A Nanobody Against a MobA/MobL Protein Domain-Containing Protein: Sixteen Variants in Sequence

The target is a MobA/MobL protein domain-containing protein from Hyphomicrobiales.

Target sequence: MVAMAAYRAGQRLTDERRGIDVDFRRRRGVVHAEILAPEGSADWLLDRETLWNGVERMETRRDAQLAREINMALPYELNADEQLALVRSFVLEQFVSLGMVADIAIHAPVIEKWDDPRNFHAHVLLTMR

Starting nanobody, numbered sequentially from its first residue: QVQLVESGGGLVQAGDSLRLSCAASGRTSSILILGWFRQAPGKERERVASITSLWDLADYADSVKGRFTISRDNAKRTLYLQMNTLKPEDTAVYYCAAMDGKLIDYWGQGTQVTVSS

In silico complex, binder last:
Amino acid sequence: MVAMAAYRAGQRLTDERRGIDVDFRRRRGVVHAEILAPEGSADWLLDRETLWNGVERMETRRDAQLAREINMALPYELNADEQLALVRSFVLEQFVSLGMVADIAIHAPVIEKWDDPRNFHAHVLLTMR
Amino acid sequence: QVQLVESGGGLVQAGDSLRLSCAASGRTSSILILGWFRQAPGKERERVASITSLWDLADYADSVKGRFTISRDNAKRTLYLQMNTLKPEDTAVYYCAAMDGKLIDYWGQGTQVTVSS
């Protein structure tokens, strides 16, 4: 989970279970990353490294419940603020309202060969309740 | 229905800097990516740099990384290419380009950049 979260967010995180650093800060096209949690949630849930290391520890102590990943295509016709609002509202209404913590990342196309620039998408990593 | 007009080209010495500008007019709200291409005599046109209109994500050809910077001024509808540490091999006609949401390309007329040794 920690490596997946680091990859989606384009960040460096320490994977405590495996005793290694994973570093995806050179990943291009990650334009936004954010954790959404239920109101009143503990502050550590909002820290990506702490969240996913904590989730892995809890999953080891319980029957192996897996985090879920959702990928959503975003309309290229929306501006940046509109894309972000769409993702936030969907995730808050559908998942966070049920008590899940969501780690979202927005990816823009990286155009190396001057081809189709329309492929925007969001990755959403969800805790299991 | 996008028009692109380049300016700022000229003759400079190796090691000099030059800033190219590209004024965009027409239906510019539909543009998803802008960029600079160049073509030296007897060579194929190559992409130099690009920038997305959403999120301002820039990308560069390896030959210019660290020397060239692409940027935009949305208020002026202008694209820039700052060219530092110019070399004779940078000599080319430089073209401003844009692509819209229907994947239609638009090109400027080109501006000559000549770098003498």

Both the structures and the outcomes described here were computed by a structure prediction model, and none has been tested by experiment.

1. The starting design served as the first working design, and the first mutation was Met99 to Phe, in CDR3. Met99 lay against the target's Trp114, Asp115 and Pro117, offering a flexible, hydrophobic side chain. The complex between the target and the Met99 to Phe variant was predicted to bind less tightly than the working design, which was therefore kept. No reliable placement was obtained for Phe99, so its contacts could not be read. A plausible reason is that the bulkier, more rigid aromatic ring fitted this site less easily than methionine.

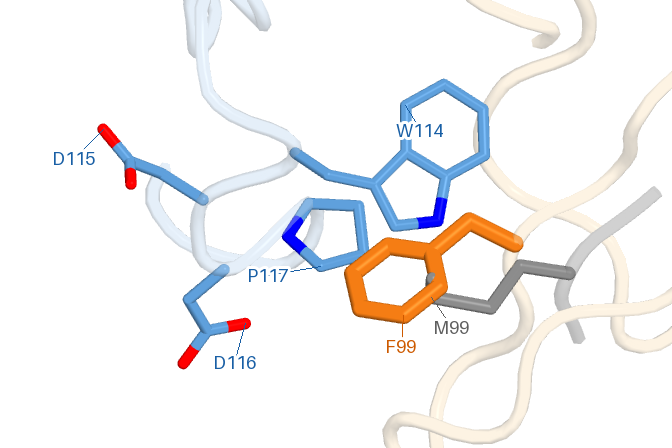
Met99 to Phe is shown with the old side chain in gray, the new one in orange and the target's Trp114, Asp115, Asp116 and Pro117 in blue. Dashes in these pictures mark polar contacts in a single prediction; the text goes by what most predictions agree on, which may be fewer bonds.

2. Two mutations were made together: Leu32 to Pro in CDR1 and Ser50 to Arg in CDR2. Leu32 touched the target's Tyr76, Pro117 and Arg118. Ser50 used its side chain to hydrogen-bond to the backbone of the target's Ile111, and it also touched Trp114. The predicted outcome of the pair was a destabilized complex with the target, and the working design stayed as it was. Neither new residue could be placed with confidence. Proline stiffens a loop and arginine is far larger than serine, so either change may have been harmful; the pair does not show which mattered more.

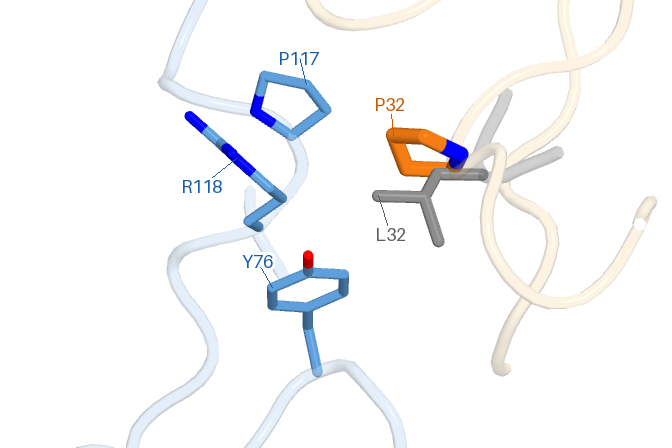
Leu32 to Pro is shown beside the target's Tyr76, Pro117 and Arg118.

3. The next mutation was Gly35 to Ile, at the end of CDR1. Gly35 has no side chain and made only slight contact with the target's Trp114. Provided Gly35 to Ile was present, the binder's hold on the target was expected to loosen greatly, so the mutation was not carried forward. The model gave no dependable position for Ile35. The likely problem was size: a branched side chain had been introduced where the working design had none.

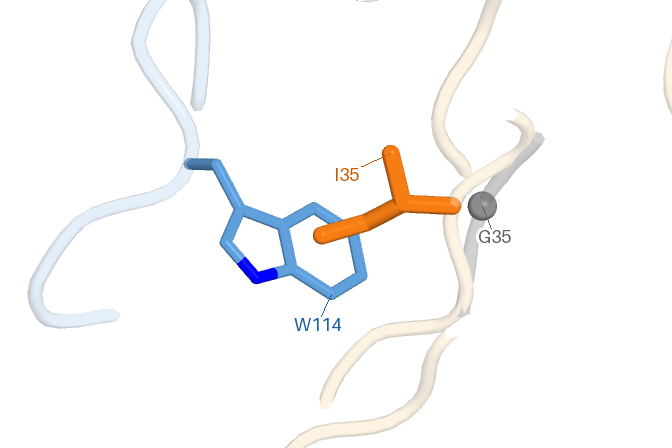
Gly35 to Ile is shown laid onto the earlier design's pose, beside the target's Trp114.

4. The mutation Ile33 to Ala shortened a hydrophobic side chain in CDR1. Ile33 touched the target's Ile111, Trp114 and Pro117. Relative to the working design, Ile33 to Ala made the binder a far better predicted binder of the target, and this variant became the new working design. Ala33 itself kept only the contact with Trp114. Around it, however, Ser50 and Thr52 now touched Ile111, and Trp55 reached Ala108 while giving up His32. The smaller side chain may have relieved crowding and let its neighbors settle closer to the target.

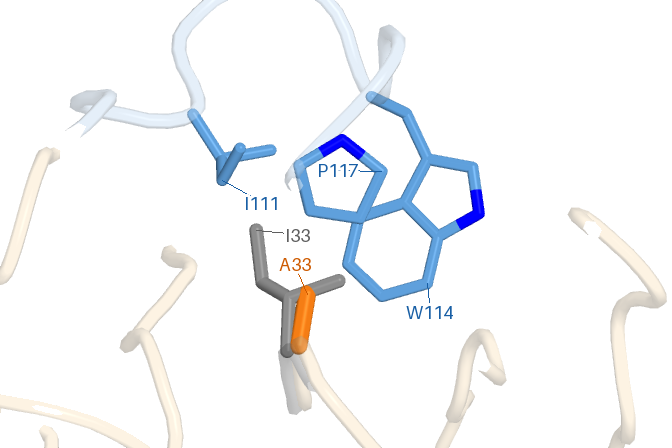
Ile33 to Ala is shown beside the target's Ile111, Trp114 and Pro117.

5. Gly35 was then changed to Asp, now in the background carrying Ala33. As before, the glycine made only slight contact with the target's Trp114. Binding to the target was what was examined for the Gly35 to Asp variant, and the predicted result was a large loss relative to the working design, which was retained. Asp35 had no trustworthy placement. The mutation added both bulk and a negative charge beside a large aromatic residue, and either could have been unfavorable.

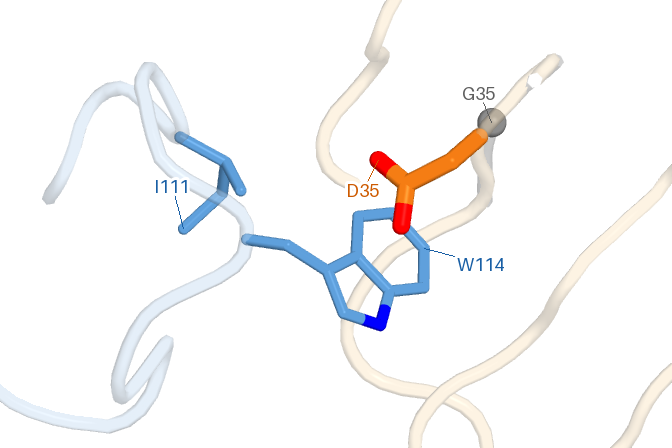
Gly35 to Asp is shown laid onto the earlier design's pose, beside the target's Ile111 and Trp114.

6. Two lysines were introduced together: Leu34 to Lys in CDR1 and Trp55 to Lys in CDR2. Leu34 made only slight contact with the target's Trp114. Trp55 was much more deeply engaged, touching Val31, Ala80, Ala108 and Phe120 and hydrogen-bonding to Gln83. The complex between the target and the Leu34 to Lys, Trp55 to Lys variant was predicted to bind far less tightly than the working design, and neither mutation was kept. Neither lysine was confidently placed. Replacing tryptophan with a charged chain probably suited the largely hydrophobic surroundings of position 55 poorly, although the share of the loss due to position 34 remained unknown.

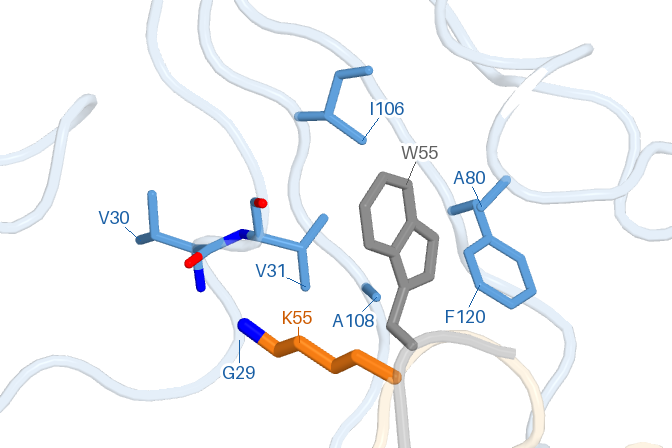
Trp55 to Lys is shown laid onto the earlier design's pose, beside the target's Gly29, Val30, Val31, Ala80, Ile106, Ala108 and Phe120.

7. Another pair followed: Leu32 to Arg in CDR1 and Trp55 to Leu in CDR2. Leu32 touched the target's Tyr76, Pro117 and Arg118, while Trp55 held the same contacts as in the previous trial. The predicted outcome of the pair was a strongly destabilized complex with the target, and the working design was unchanged. The model settled on no clear position for either residue. Arg32 would bring a positive charge toward the target's Arg118, and Leu55 is smaller than tryptophan and cannot hydrogen-bond through its side chain. Both were reasonable suspects, but the pair alone could not separate them.

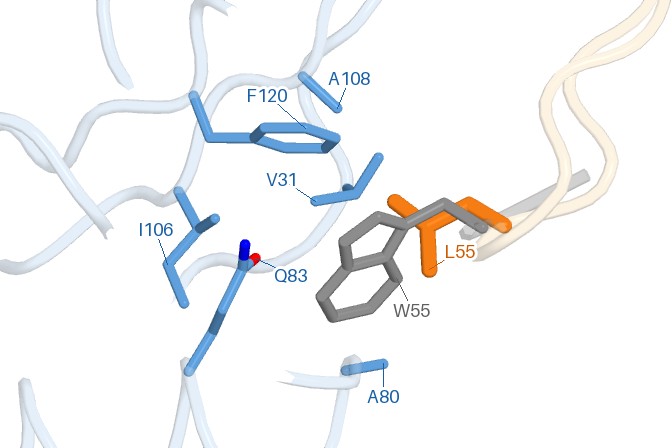
Trp55 to Leu is shown laid onto the earlier design's pose, beside the target's Val31, Ala80, Gln83, Ile106, Ala108 and Phe120.

8. Gly35 was changed again, this time to Leu, a flexible hydrophobic residue. The glycine still made only slight contact with the target's Trp114. Provided Gly35 to Leu was present, the binder's hold on the target was expected to loosen greatly, and the mutation was set aside. Leu35 lacked a reliable placement. Its hydrophobic character evidently did not compensate in the prediction, which was consistent with a site that had little room for a side chain.

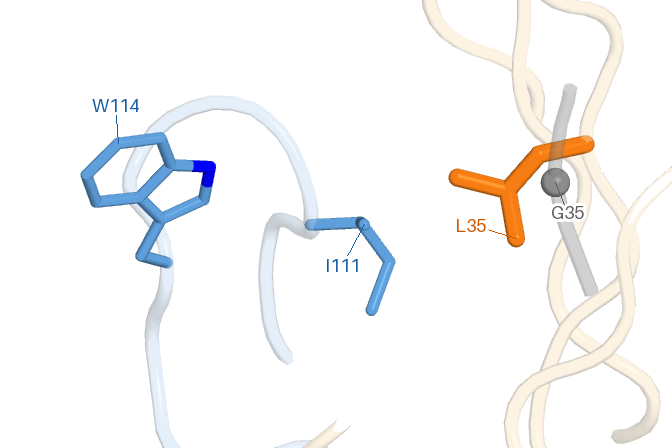
Gly35 to Leu is shown beside the target's Ile111 and Trp114.

9. Leu32 to Arg was next tried alone. Leu32 touched the target's Tyr76, Pro117 and Arg118. Relative to the working design, Leu32 to Arg made the binder a poorer predicted binder of the target, and leucine was retained. Arg32 still touched Tyr76 and Pro117 but no longer Arg118, as might be expected when two positive charges meet. The loss was smaller than that predicted for the earlier pair, which suggested that Trp55 to Leu had added to the damage there.

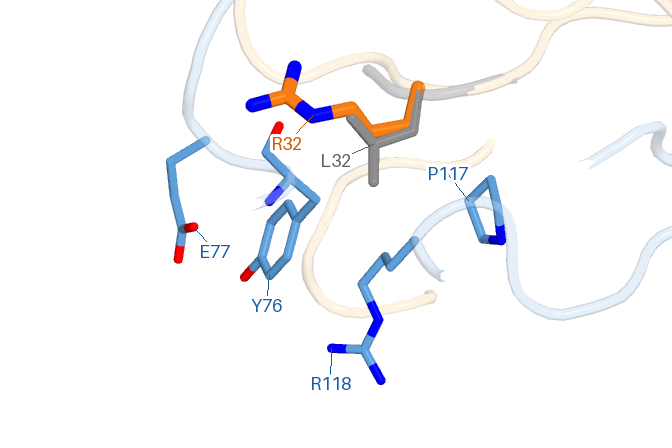
Leu32 to Arg is shown beside the target's Tyr76, Glu77, Pro117 and Arg118.

10. The mutation Leu34 to Ile exchanged one hydrophobic residue in CDR1 for another of the same size but different branching. Leu34 made only slight contact with the target's Trp114. Binding to the target was what was examined for the Leu34 to Ile variant, and the predicted result was a loss relative to the working design, so leucine stayed. Ile34 kept the same slight contact. Elsewhere, Trp55 gained His32 and lost Ala108. These small changes did not clearly explain the loss; the altered side-chain shape may have mattered within the binder itself.

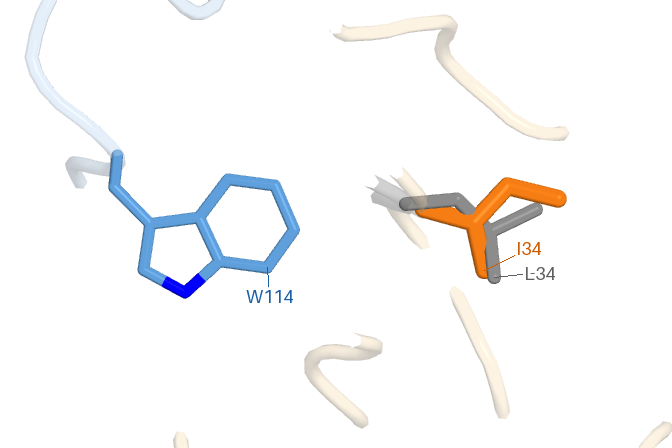
Leu34 to Ile is shown beside the target's Trp114.

11. In CDR3, Ala97 was changed to Tyr. The small alanine lay directly against the target's Trp114. The complex between the target and the Ala97 to Tyr variant was predicted to bind far less tightly than the working design, and alanine was kept. Tyr97 received no confident placement. Although two aromatic rings can interact favorably, tyrosine is much larger than alanine, and the space beside Trp114 was probably too limited for it.

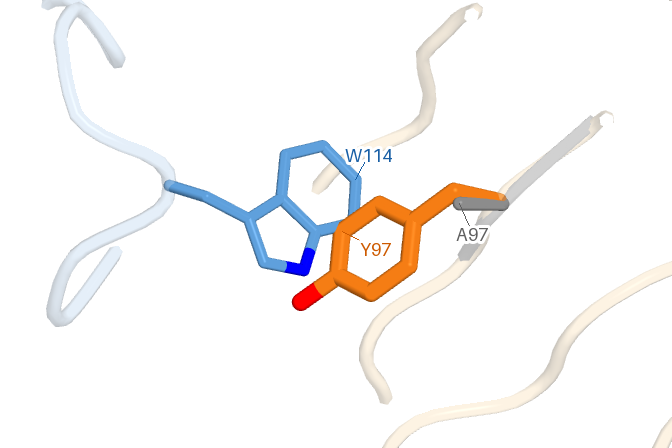
Ala97 to Tyr is shown laid onto the earlier design's pose, beside the target's Trp114.

12. The mutation Gly101 to Leu added a hydrophobic side chain to CDR3. Gly101 used its backbone to hydrogen-bond to the target's Arg118. The predicted outcome of Gly101 to Leu was a destabilized complex with the target, and glycine was retained. Leu101 preserved the backbone hydrogen bond and gained contact with Tyr76. At the same time, Leu32 lost Tyr76, Trp55 lost Ala108 and Leu57 lost Val31. The added bulk probably displaced established contacts, so the local gain came at a cost elsewhere.

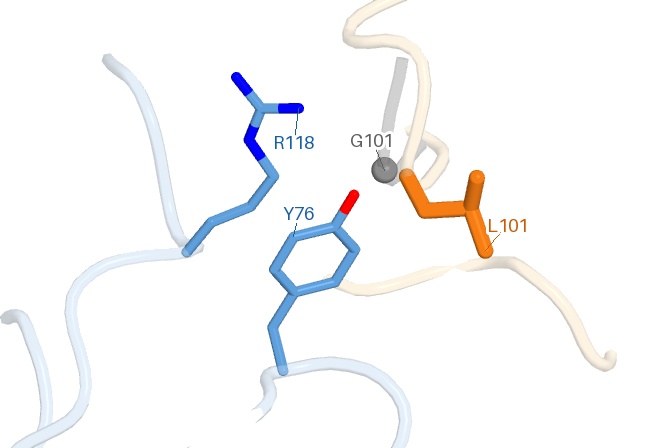
Gly101 to Leu is shown beside the target's Tyr76 and Arg118.

13. Two mutations were combined: Leu57 to Trp in CDR2 and Met99 to Ile in CDR3. Leu57 touched the target's Val31, Ala108 and Val110, while Met99 touched Trp114 and Pro117. Provided both mutations were present, the binder's hold on the target was expected to tighten, and the variant became the new working design. Trp57 kept the old contacts and added Arg28 and Gly29; Ile99 kept both of its own. Ala33 also gained Pro117, and Leu54 gained Tyr76. Against this, Arg47 lost its contact and hydrogen bond with Glu112 and came near the like-charged Arg28, and Ser50 lost its hydrogen bond to Ile111. The broader surface of Trp57 may have outweighed these losses, but the contribution of each mutation was not isolated.

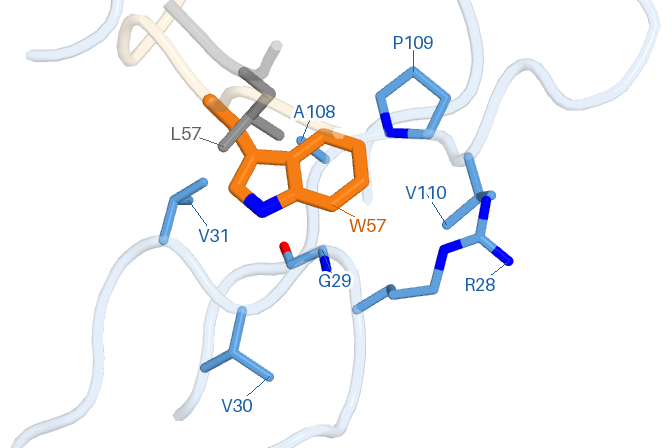
Leu57 to Trp is shown beside the target's Arg28, Gly29, Val30, Val31, Ala108, Pro109 and Val110.

14. Gly35 was changed once more, to Pro. The glycine's contact with the target's Trp114 remained slight. Relative to the working design, Gly35 to Pro made the binder a far poorer predicted binder of the target, and glycine was kept. Pro35 had no dependable placement. Proline both adds bulk and restricts the backbone, and the outcome matched those of the isoleucine, aspartate and leucine variants at this position.

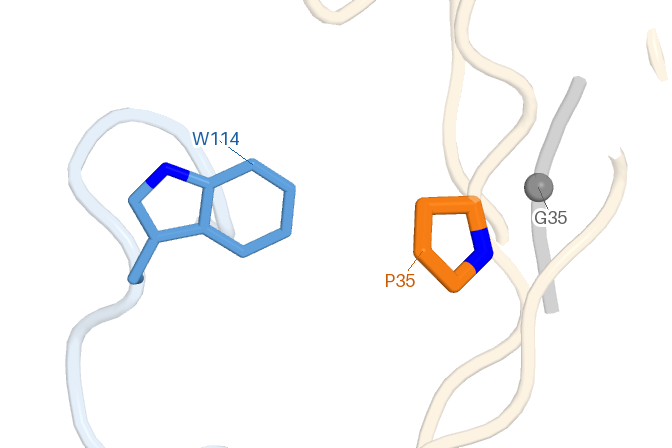
Gly35 to Pro is shown beside the target's Trp114.

15. The mutation Leu103 to Phe enlarged a hydrophobic residue in CDR3. Leu103 touched the target's Asp116 and Arg118. Binding to the target was what was examined for the Leu103 to Phe variant, and the predicted result was a large loss relative to the working design, which was retained. Phe103 actually touched more of the target, adding Asp115 and Pro117. Meanwhile Ala33 lost Pro117 and Trp55 lost Leu84. The larger ring may have disturbed its surroundings, but the contacts alone did not account for so large a loss.

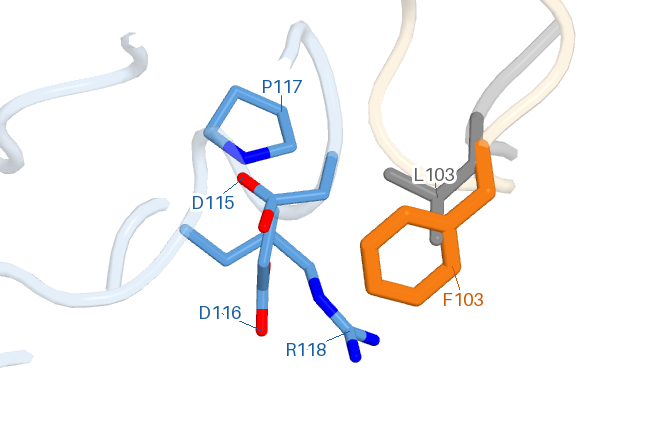
Leu103 to Phe is shown beside the target's Asp115, Asp116, Pro117 and Arg118.

16. The last mutation was Leu54 to Ile, in CDR2. Leu54 touched the target's Tyr76, Asn79 and Phe120. The complex between the target and the Leu54 to Ile variant was predicted to bind more tightly than the working design, and the mutation was adopted. Ile54 kept all three contacts and added Ala80. The two residues are equally hydrophobic in broad terms, so the gain probably came from a side-chain shape that better matched this patch.

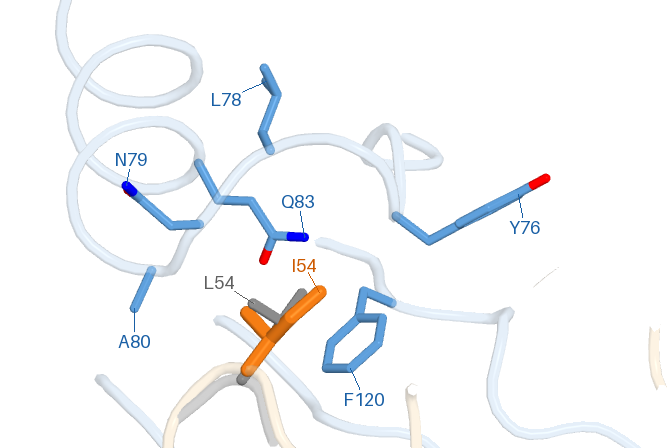
Leu54 to Ile is shown beside the target's Tyr76, Leu78, Asn79, Ala80, Gln83 and Phe120.

The variant from the sixteenth trial was the best design overall, and it was predicted to bind far better than the starting nanobody. It carried four mutations: Ile33 to Ala, Leu54 to Ile, Leu57 to Trp and Met99 to Ile.

Final design: QVQLVESGGGLVQAGDSLRLSCAASGRTSSILALGWFRQAPGKERERVASITSIWDWADYADSVKGRFTISRDNAKRTLYLQMNTLKPEDTAVYYCAAIDGKLIDYWGQGTQVTVSS

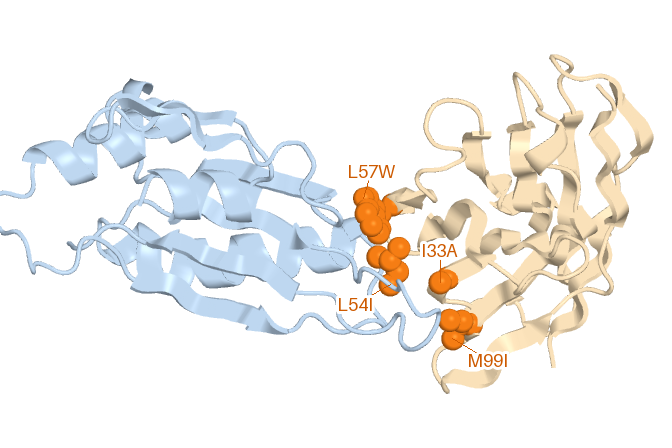
The whole final complex is shown with the target in pale blue, the binder in pale orange and the side chains that differ from the start as orange spheres.

Taken together, the predictions favored a binder that met this target with well-fitted hydrophobic side chains and kept small residues where space was short. Around the target's Trp114, they favored alanine at positions 33 and 97 and glycine at 35, where all four replacements fared far worse. Position 99 also faced Trp114; phenylalanine was disfavored there, while isoleucine was accepted in a successful pair.

In CDR2, isoleucine at 54 was favored over leucine. Trp55 was the most extensively engaged residue, surrounded by hydrophobic groups and hydrogen-bonded to Gln83. Both variants that replaced it lost heavily, though each carried a second mutation. Tryptophan at 57 belonged to the improved pair, so its separate value remained uncertain. Asp59 formed a salt bridge with the target's Arg28 and was never varied, which made it a sensible residue to keep.

Near the target's Arg118, the predictions favored leucine at 32 over arginine, leucine at 103 over phenylalanine, and glycine at 101 over leucine. The main things to avoid were therefore added bulk at the tight positions, positive charge facing Arg118, and the assumption that more contacts must mean tighter binding: the smaller Ala33 accompanied a large predicted gain, while the wider-reaching Phe103 accompanied a large predicted loss.